Interviewer: The target is the minor capsid protein, with this sequence: MAVFEHGPISFAVAKPVSKRRLVKLGETGVEHAGASDDVFGATATAGIPKDTRNGVNNAVIGPESTVAVYTAPAAVKLEFTGEASTFKVGAKVSAADDGKVAATGSKQVGVVVRPPVGKFVTVRLTVPA

The binder starts as: SDKEMIEGIYDILYEIQDNGNTPISFDDEYDNILAEIYEEGKDKVSLKEFIEILKKYRDKFRELMKKYPLSDEVRKIFEILLKIID

This is the structural model for those sequences.
């Protein structure tokens, strides 16, 4: 039995991450998931590893050393690759390189709930399972 | 051409959307505005018509800039957008 909150949870960053990207979770934190990775969730914010962050940094200077991560069943916006027209409501989406999503692939991560606007498609996550 | 100028304005709008140093609640509000602009403007080929659509959102853009602690980078992009609208 597991109890999951729908809001984002903060995680340490293993490698620099952008907002609205798929991540995998490793021993030292999150990093962008590749097309063949088991996806843990999706970032809502950008982040950089703590050891690369200046000791005098504050929220105004740049990305934090932790990132907000959404997991299933959250609906999130994700950067996509490929043609925007392929992301129709109800279509399945899969992990692509660099934490993006694609209309095809071996690692399904969710379903489209709103078609793309600009660089992002709205996806209801089905990961982590 | 008008088409090229409209595409350039979308690039500015998308640059704001893609910026990684914006608060989550800003992103939610901005995405809603961008979706409205896209739906109203997606079939327009006239720069004049597209600018009239953007003018409807001038005050909303200024409100976002006041409401949220945006970076200098994001503020400069908004300033470019507002000059185009004005």
């Amino acid at each position: 039995m597991a109890v999951f909150e729908h809001g984002p949870i903060s995680f340490a960053v293993a490698k620099p991450v952008s907002k609205r990207r798929l991540v995998k979770l490793g021993e030292t934190g999150v990093e962008h998931a590749g097309a063949s990775d088991d996806v843990f969730g999706a970032t809502a914010t950008a982040g950089i590893p703590k050891d690369t962050r200046n000791g005098v940094n504050n929220a105004v200077i740049g990305p934090e050393s932790t990132v907000a991560v959404y997991t299933a069943p959250a609906a999130v916006k994700l950067e996509f690759t490929g043609e925007a027209s392929t992301f129709k409501v109800g279509a399945k989406v899969s992990a692509a390189d660099d934490g993006k999503v694609a209309a095809t692939g071996s690692k399904q991560v969710g379903v489209v709930v709103r078609p793309p606007v600009g660089k992002f498609v709205t996806v209801r996550l089905t990961v982590p399972a | 051409s008008d088409k090229e100028m409209i595409e350039g304005i979308y690039d500015i709008l998308y640059e704001i959307q893609d910026n990684g140093n914006t608060p989550i609640s800003f992103d939610d509000e901005y995405d809603n505005i961008l979706a409205e602009i896209y739906e109203e403007g997606k079939d327009k080929v006239s720069l004049k018509e597209f600018i009239e659509i953007l003018k409807k959102y001038r005050d909303k853009f200024r409100e976002l800039m006041k409401k949220y602690p945006l970076s200098d980078e994001v503020r400069k992009i908004f300033e470019i957008l507002l000059k185009i609208i004005d």

Designer: All the structures and binding outcomes we discuss are computed predictions, not measurements.

Interviewer: The first candidate is Q17→E/D28→Q. In binder helix 1, Q17 hydrogen-bonds to the backbone of target V117 and K119, rests against F120, and bonds to K19 through its own backbone. Binder D28, in helix 2, has no consistent contact. Is this variant worse at binding than the start?

Designer: Yes, it's predicted to be worse, so the start remains the working design. It has no reliable placement on the target. Glutamate cannot donate hydrogen bonds as glutamine does, which may matter, but either change could be responsible.

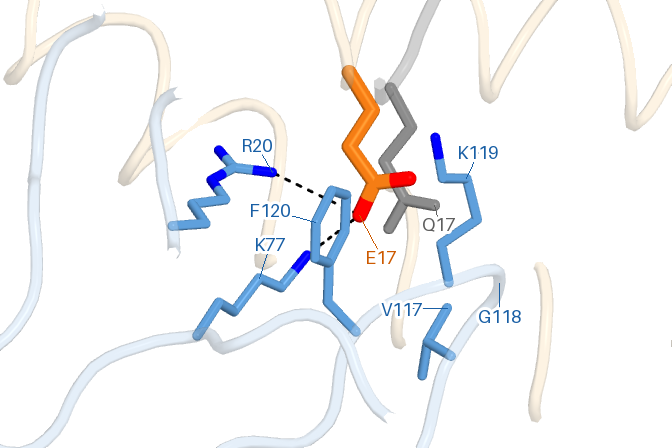
Q17→E near target V117, K119 and F120, with the old side chain gray, the new one orange and target residues blue. These views use one predicted model apiece and draw its polar contacts as dashes; the text follows the consensus of the predictions, so the two can differ.

Interviewer: Binder G20 sits in a loop, grazing target K19 and A46. Were the binder to carry G20→P, how would it fare?

Designer: Likely better, and P20 joins the working design. Proline grazes the same residues, so contacts don't explain the gain. Its ring may restrict the loop to a useful shape.

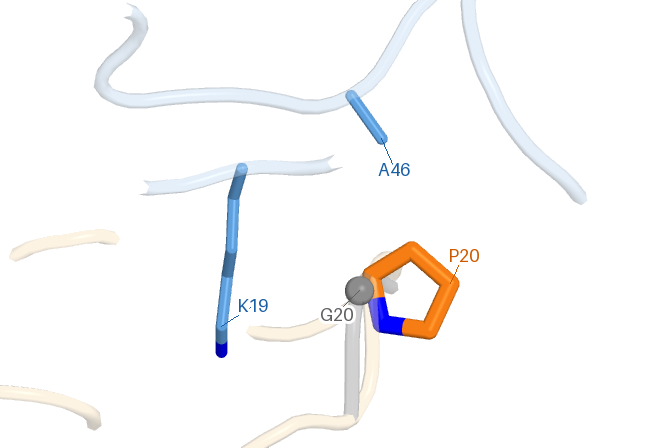
G20→P beside target K19 and A46.

Interviewer: Can I order Q17→D without worrying about losing binding? It replaces the amide that bonds to the backbone of target V117 and K119.

Designer: No, predicted binding drops sharply, so Q17 stays. The bound arrangement is uncertain, but aspartate is shorter and lacks a side-chain donor, so it probably cannot reproduce those bonds.

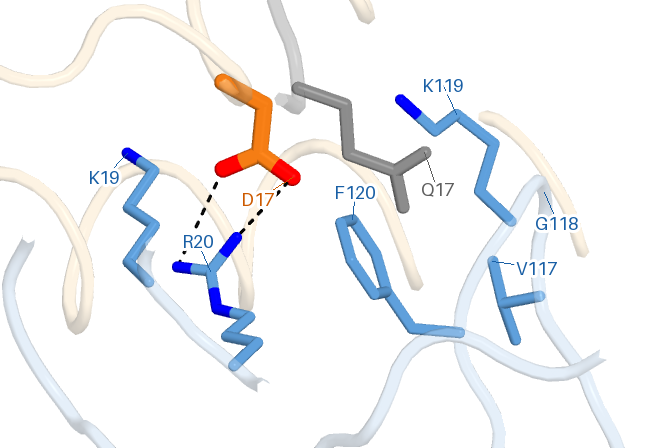
Q17→D with target K19, V117, K119 and F120.

Interviewer: L34, in binder helix 2, lies against target V117. Does L34→Y bind worse than the working design?

Designer: Yes, far worse in the prediction, and leucine is kept. No dependable pose emerges. Tyrosine's ring may be too bulky for the space beside that valine.

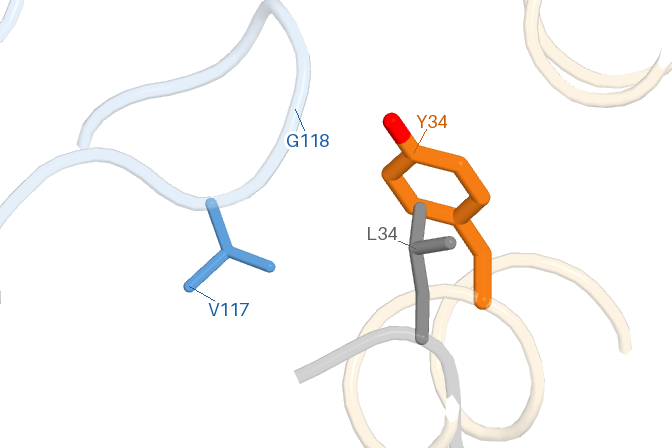
L34→Y beside target V117 and G118.

Interviewer: How would the binder fare with Q17→L, given that the glutamine touches target F120 as well as bonding to the nearby backbone?

Designer: Likely far worse, so the working design stands. The new contacts are unresolved. Leucine could suit an aromatic neighbor, but its side chain forms no hydrogen bonds, which seem to matter more here.

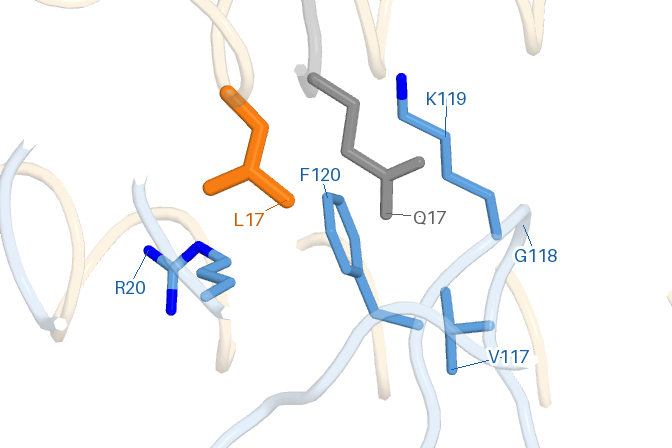
Q17→L near target V117, K119 and F120.

Interviewer: In the working design, D28 brushes target K77 and L34 meets target V117. Can I order D28→N/L34→F and expect to keep binding?

Designer: No, a large loss is predicted, with no trustworthy pose, and neither change is kept. As with tyrosine, an aromatic ring may fit poorly at 34, though removing the charge at 28 could also contribute.

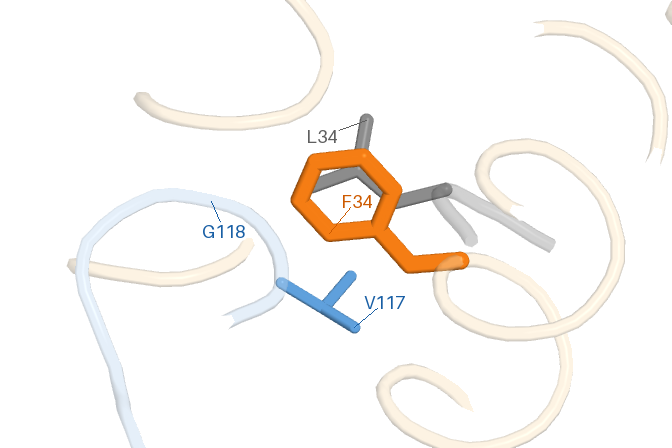
L34→F beside target V117 and G118.

Interviewer: Q17→I/D27→N replaces the glutamine that bonds to target V117 and K119, plus a helix 2 aspartate that touches target R20 and forms a salt bridge with K19. Is that worse?

Designer: Yes, it's computed to be much worse, and both originals stay. Its placement is unclear. It plausibly loses both hydrogen bonds and a charge pair, but I can't divide the cost between them.

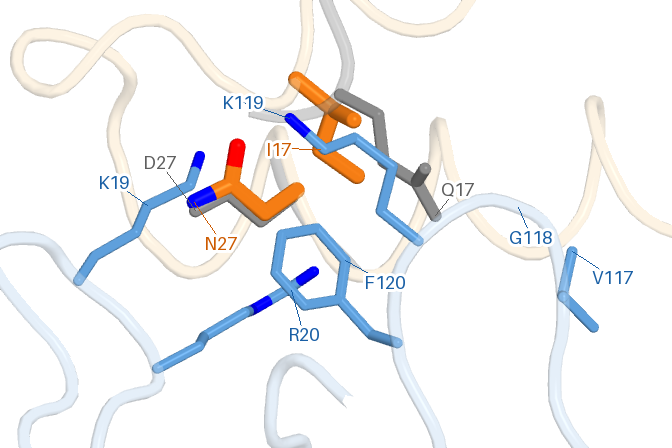
Q17→I/D27→N laid onto the earlier design's pose, with target K19, R20, V117, K119 and F120.

Interviewer: In binder helix 2, D31 forms salt bridges with target R20 and K77, while A35 sits against target V117. How would D31→Q/A35→W fare?

Designer: Likely far worse, so it is set aside. There is no firm pose to inspect. Neutralizing an acid between two positive groups could hurt, as could forcing tryptophan into an alanine's space.

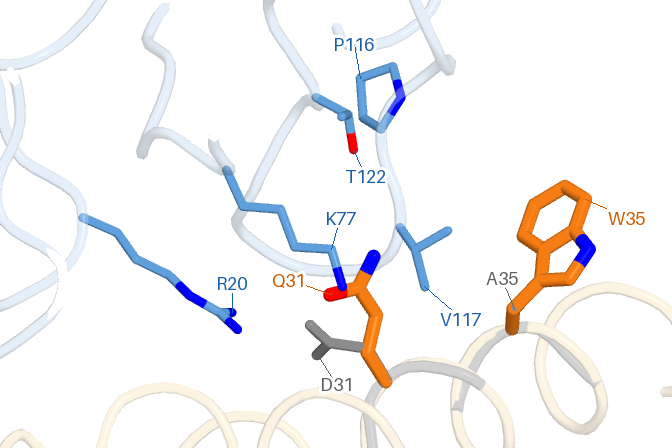
D31→Q/A35→W laid onto the earlier design's pose, with target R20, K77, P116 and V117.

Interviewer: Binder D18, in helix 1, forms a salt bridge with target K119 but lies near the like charge of target E79. Can I safely order D18→S?

Designer: No, binding is expected to fall steeply, so D18 remains. The variant can't be placed with confidence. I infer that pairing with the lysine is worth more than relieving any repulsion from the glutamate.

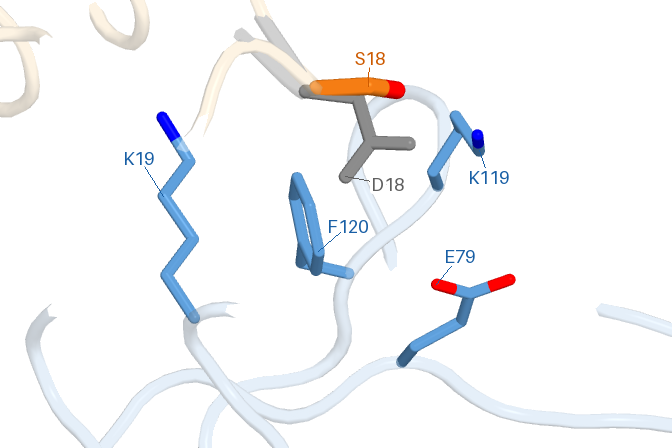
D18→S laid onto the earlier design's pose, with target E79, K119 and F120.

Interviewer: N21→E/D43→E alters two binder loop residues. N21 just reaches target P63, and D43 has no regular partner on the target. Is this candidate worse?

Designer: Yes, far worse by prediction, and it is dropped. No clear pose results, and such sparse original contacts don't explain so large a loss.

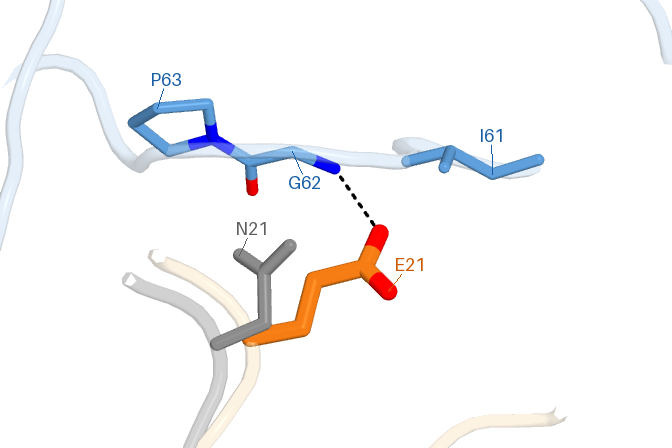
N21→E near target I61, G62 and P63.

Interviewer: Suppose the binder carries Q17→A, trimming the side chain that reaches target V117, K119 and F120. How does it compare?

Designer: Likely much worse, so glutamine stays. The geometry is uncertain, but a methyl group probably gives up both the side-chain hydrogen bonds and much of the contact with F120.

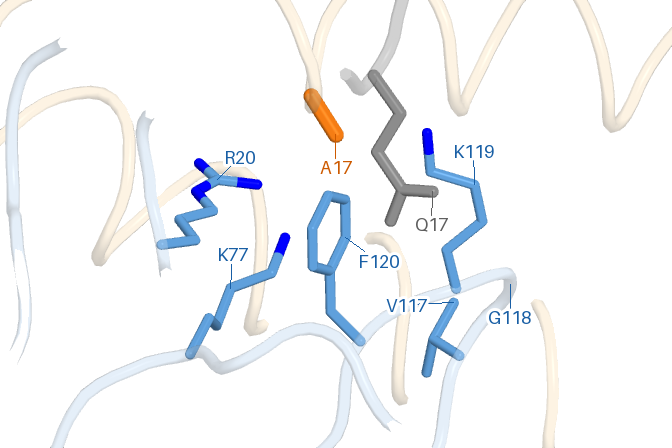
Q17→A near target V117, K119 and F120.

Interviewer: Binder P20 skims target K19 and A46, and binder D31 pairs with target R20 and K77. Can I order P20→S/D31→E without losing binding?

Designer: No, predicted binding falls a long way, and neither is adopted. Without a reliable pose, I can only suggest that serine loosens the loop or that the longer acid fits less well.

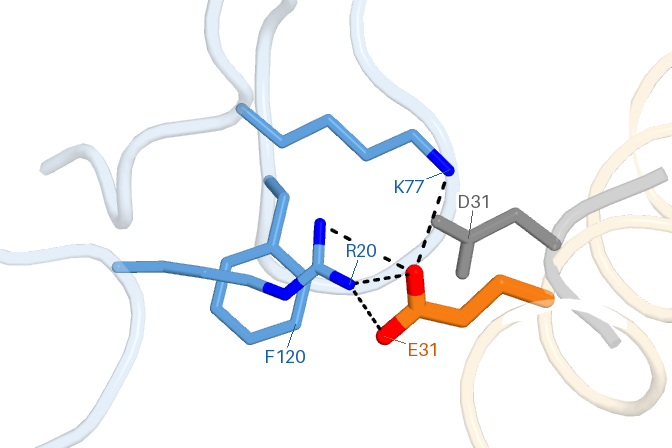
D31→E with target R20, K77 and F120.

Interviewer: L34→H replaces the leucine next to target V117. Is it worse than the working design?

Designer: Yes, by a wide predicted margin, so L34 stays. Histidine's contacts can't be assigned. Every candidate with a ring here has lost ground, suggesting that an aliphatic side chain better matches the valine.

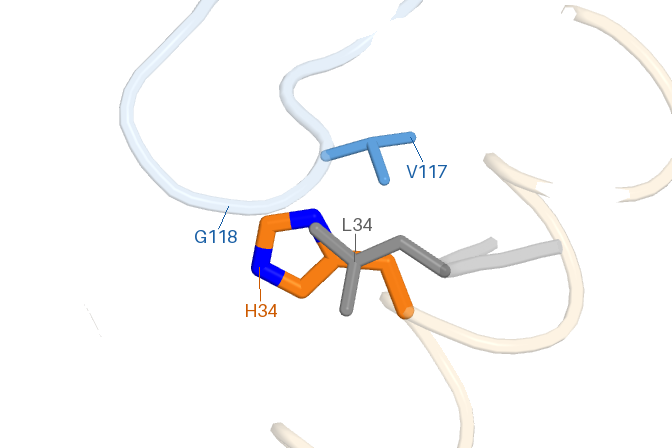
L34→H beside target V117 and G118.

Interviewer: How would N21→Y/E52→K fare? Binder N21 has only glancing contact with target P63, and E52, in binder helix 3, has no lasting contact.

Designer: Likely better, and both enter the working design. Y21 now rests against P63, while K52 gains no steady partner. Aromatic rings often sit well on proline, so that is a plausible reason, though the two changes aren't tested separately.

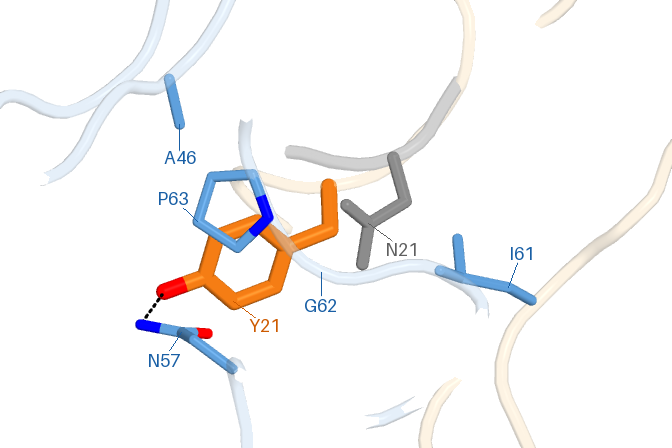
N21→Y near target I61, G62 and P63.

Interviewer: Y38, in binder helix 2, touches target V117 in the starting design but has no stable contact in the working one. Can I order Y38→Q without risking binding?

Designer: Yes, binding is predicted to improve greatly, and Q38 is carried forward. It hydrogen-bonds to the backbone of target P116 and G118. That probably gives a second polar anchor on the target loop that binder Q17 already holds.

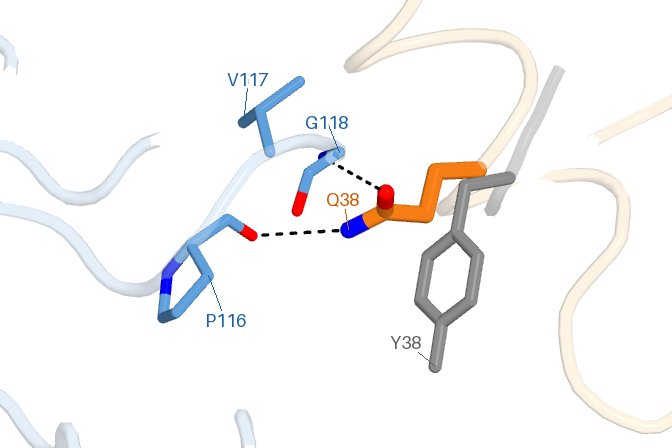
Y38→Q with target P116, V117 and G118.

Interviewer: D31→E/Q38→L changes the acid paired with target R20 and K77 and the amide bonded to target P116 and G118. Is the variant worse?

Designer: Yes, the prediction is far worse, so D31 and Q38 remain. E31 keeps both salt bridges, whereas L38 loses the hydrogen bonds and only brushes target V117 and G118. That points toward the lost amide, although glutamate at 31 appears in two poor candidates and may share the blame.

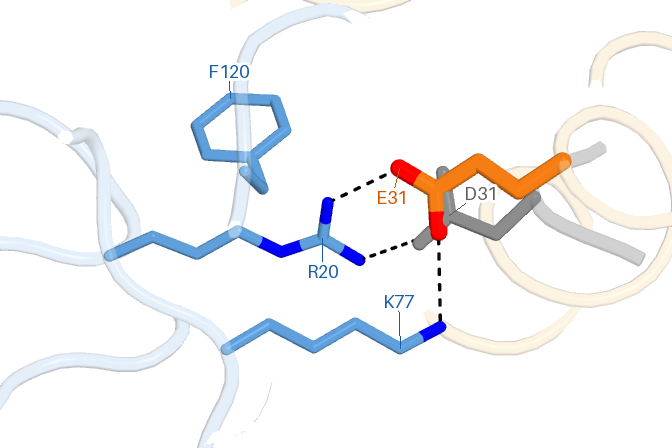
D31→E near target R20, K77 and F120.

Interviewer: Binder Q17 still bonds to target V117 and K119, and binder Y21 now lies against target G62 and P63. What if the binder carries Q17→I/Y21→M?

Designer: It likely fares far worse, and the working design is unchanged. M21 keeps tyrosine's contacts. I17 touches target R20 and F120 and retains its backbone bond to K19, but the side-chain hydrogen bonds vanish, which may explain the drop. Elsewhere, binder Y14 loses target K119, binder D28 loses a salt bridge to target K77, and binder D18 is no longer near target E79.

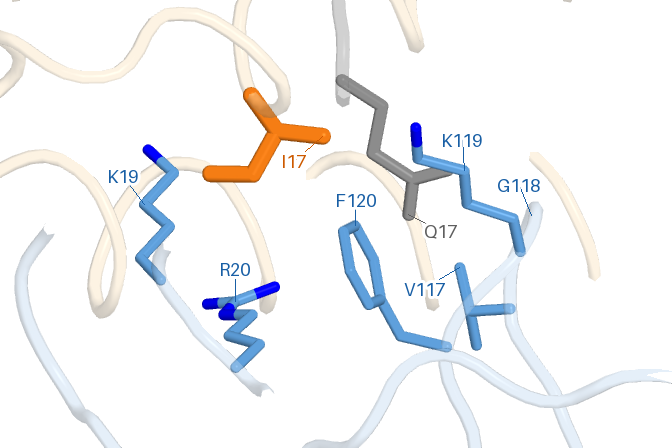
Q17→I with target K19, R20, V117, K119 and F120.

Interviewer: Can I order Q17→W without losing binding? The glutamine sits against target F120 while bonding to the neighboring backbone.

Designer: No, a large drop is expected, so Q17 is retained. No convincing pose appears. Tryptophan has a hydrogen-bond donor, but its bulky ring probably cannot copy the amide's geometry.

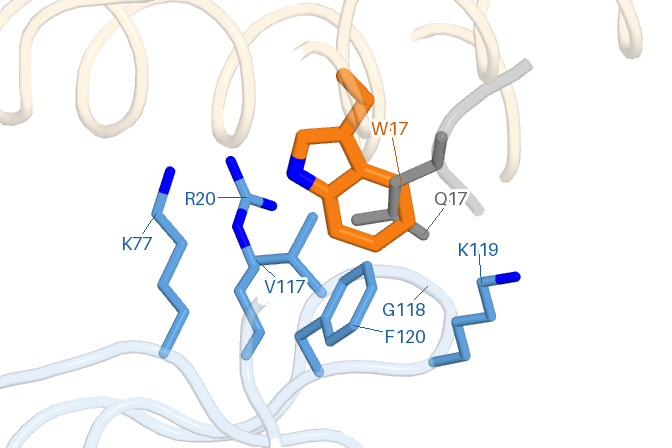
Q17→W near target V117, K119 and F120.

Interviewer: T22→E/S71→N changes two binder loop residues. T22 hydrogen-bonds to target K19, and S71 has no persistent contact. Is this worse than the working design?

Designer: No, it's predicted to be better, and both are kept. Neither new residue holds a steady contact, and binder Y21 no longer rests on target G62 and P63, so contacts don't explain the gain. An extra negative charge might suit the region around target K19, but that is speculation.

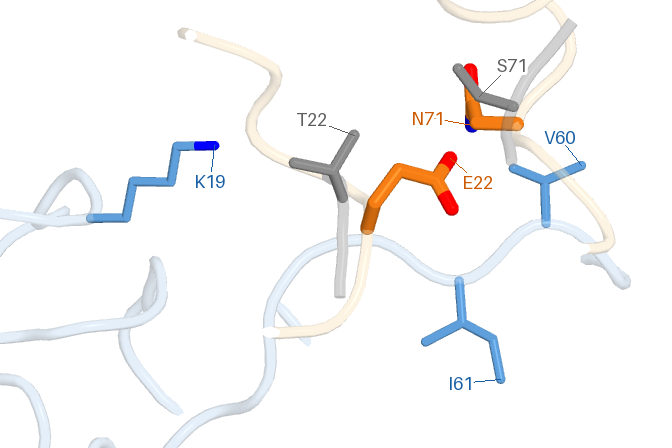
T22→E/S71→N, with target K19, V60 and I61.

Interviewer: Which design is best overall?

Designer: The one carrying G20→P/N21→Y/T22→E/Y38→Q/E52→K/S71→N. It is predicted to bind far better than the start, with a confidently modelled interface.

Its sequence is: SDKEMIEGIYDILYEIQDNPYEPISFDDEYDNILAEIQEEGKDKVSLKEFIKILKKYRDKFRELMKKYPLNDEVRKIFEILLKIID

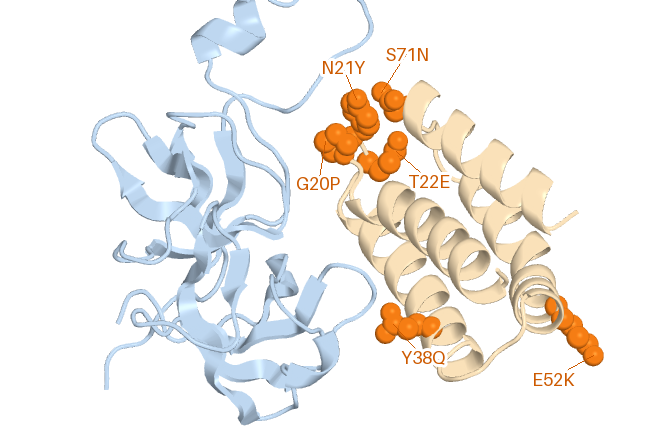
The final complex, with the target pale blue, the binder pale orange and side chains that differ from the start as orange spheres.

Interviewer: What does this target want from a binder?

Designer: The predictions favor glutamines at binder positions 17 and 38, both hydrogen-bonding to the backbone of the target loop from P116 to K119. Nonpolar contacts accompany them: binder L34 and A35 against target V117, binder Y14 against target G118 and K119, and, on another loop, binder I24 against target A44 and T45.

They also favor acids facing the target's positive charges. Binder D18 pairs with target K119, binder D27 with target K19, and binder D28 and D31 with target R20 and K77. In the binder's loop, where the N19 backbone bonds to target K19, proline is preferred over glycine at 20. Binder Y21 and E22 each arrive with another change, so their individual value is less certain.

The predictions argue against replacing Q17, putting a ring at 34 or trading D18 for serine. Candidates that alter D27, D28, D31, A35 or Q38 also fare poorly, though that evidence comes only from paired changes.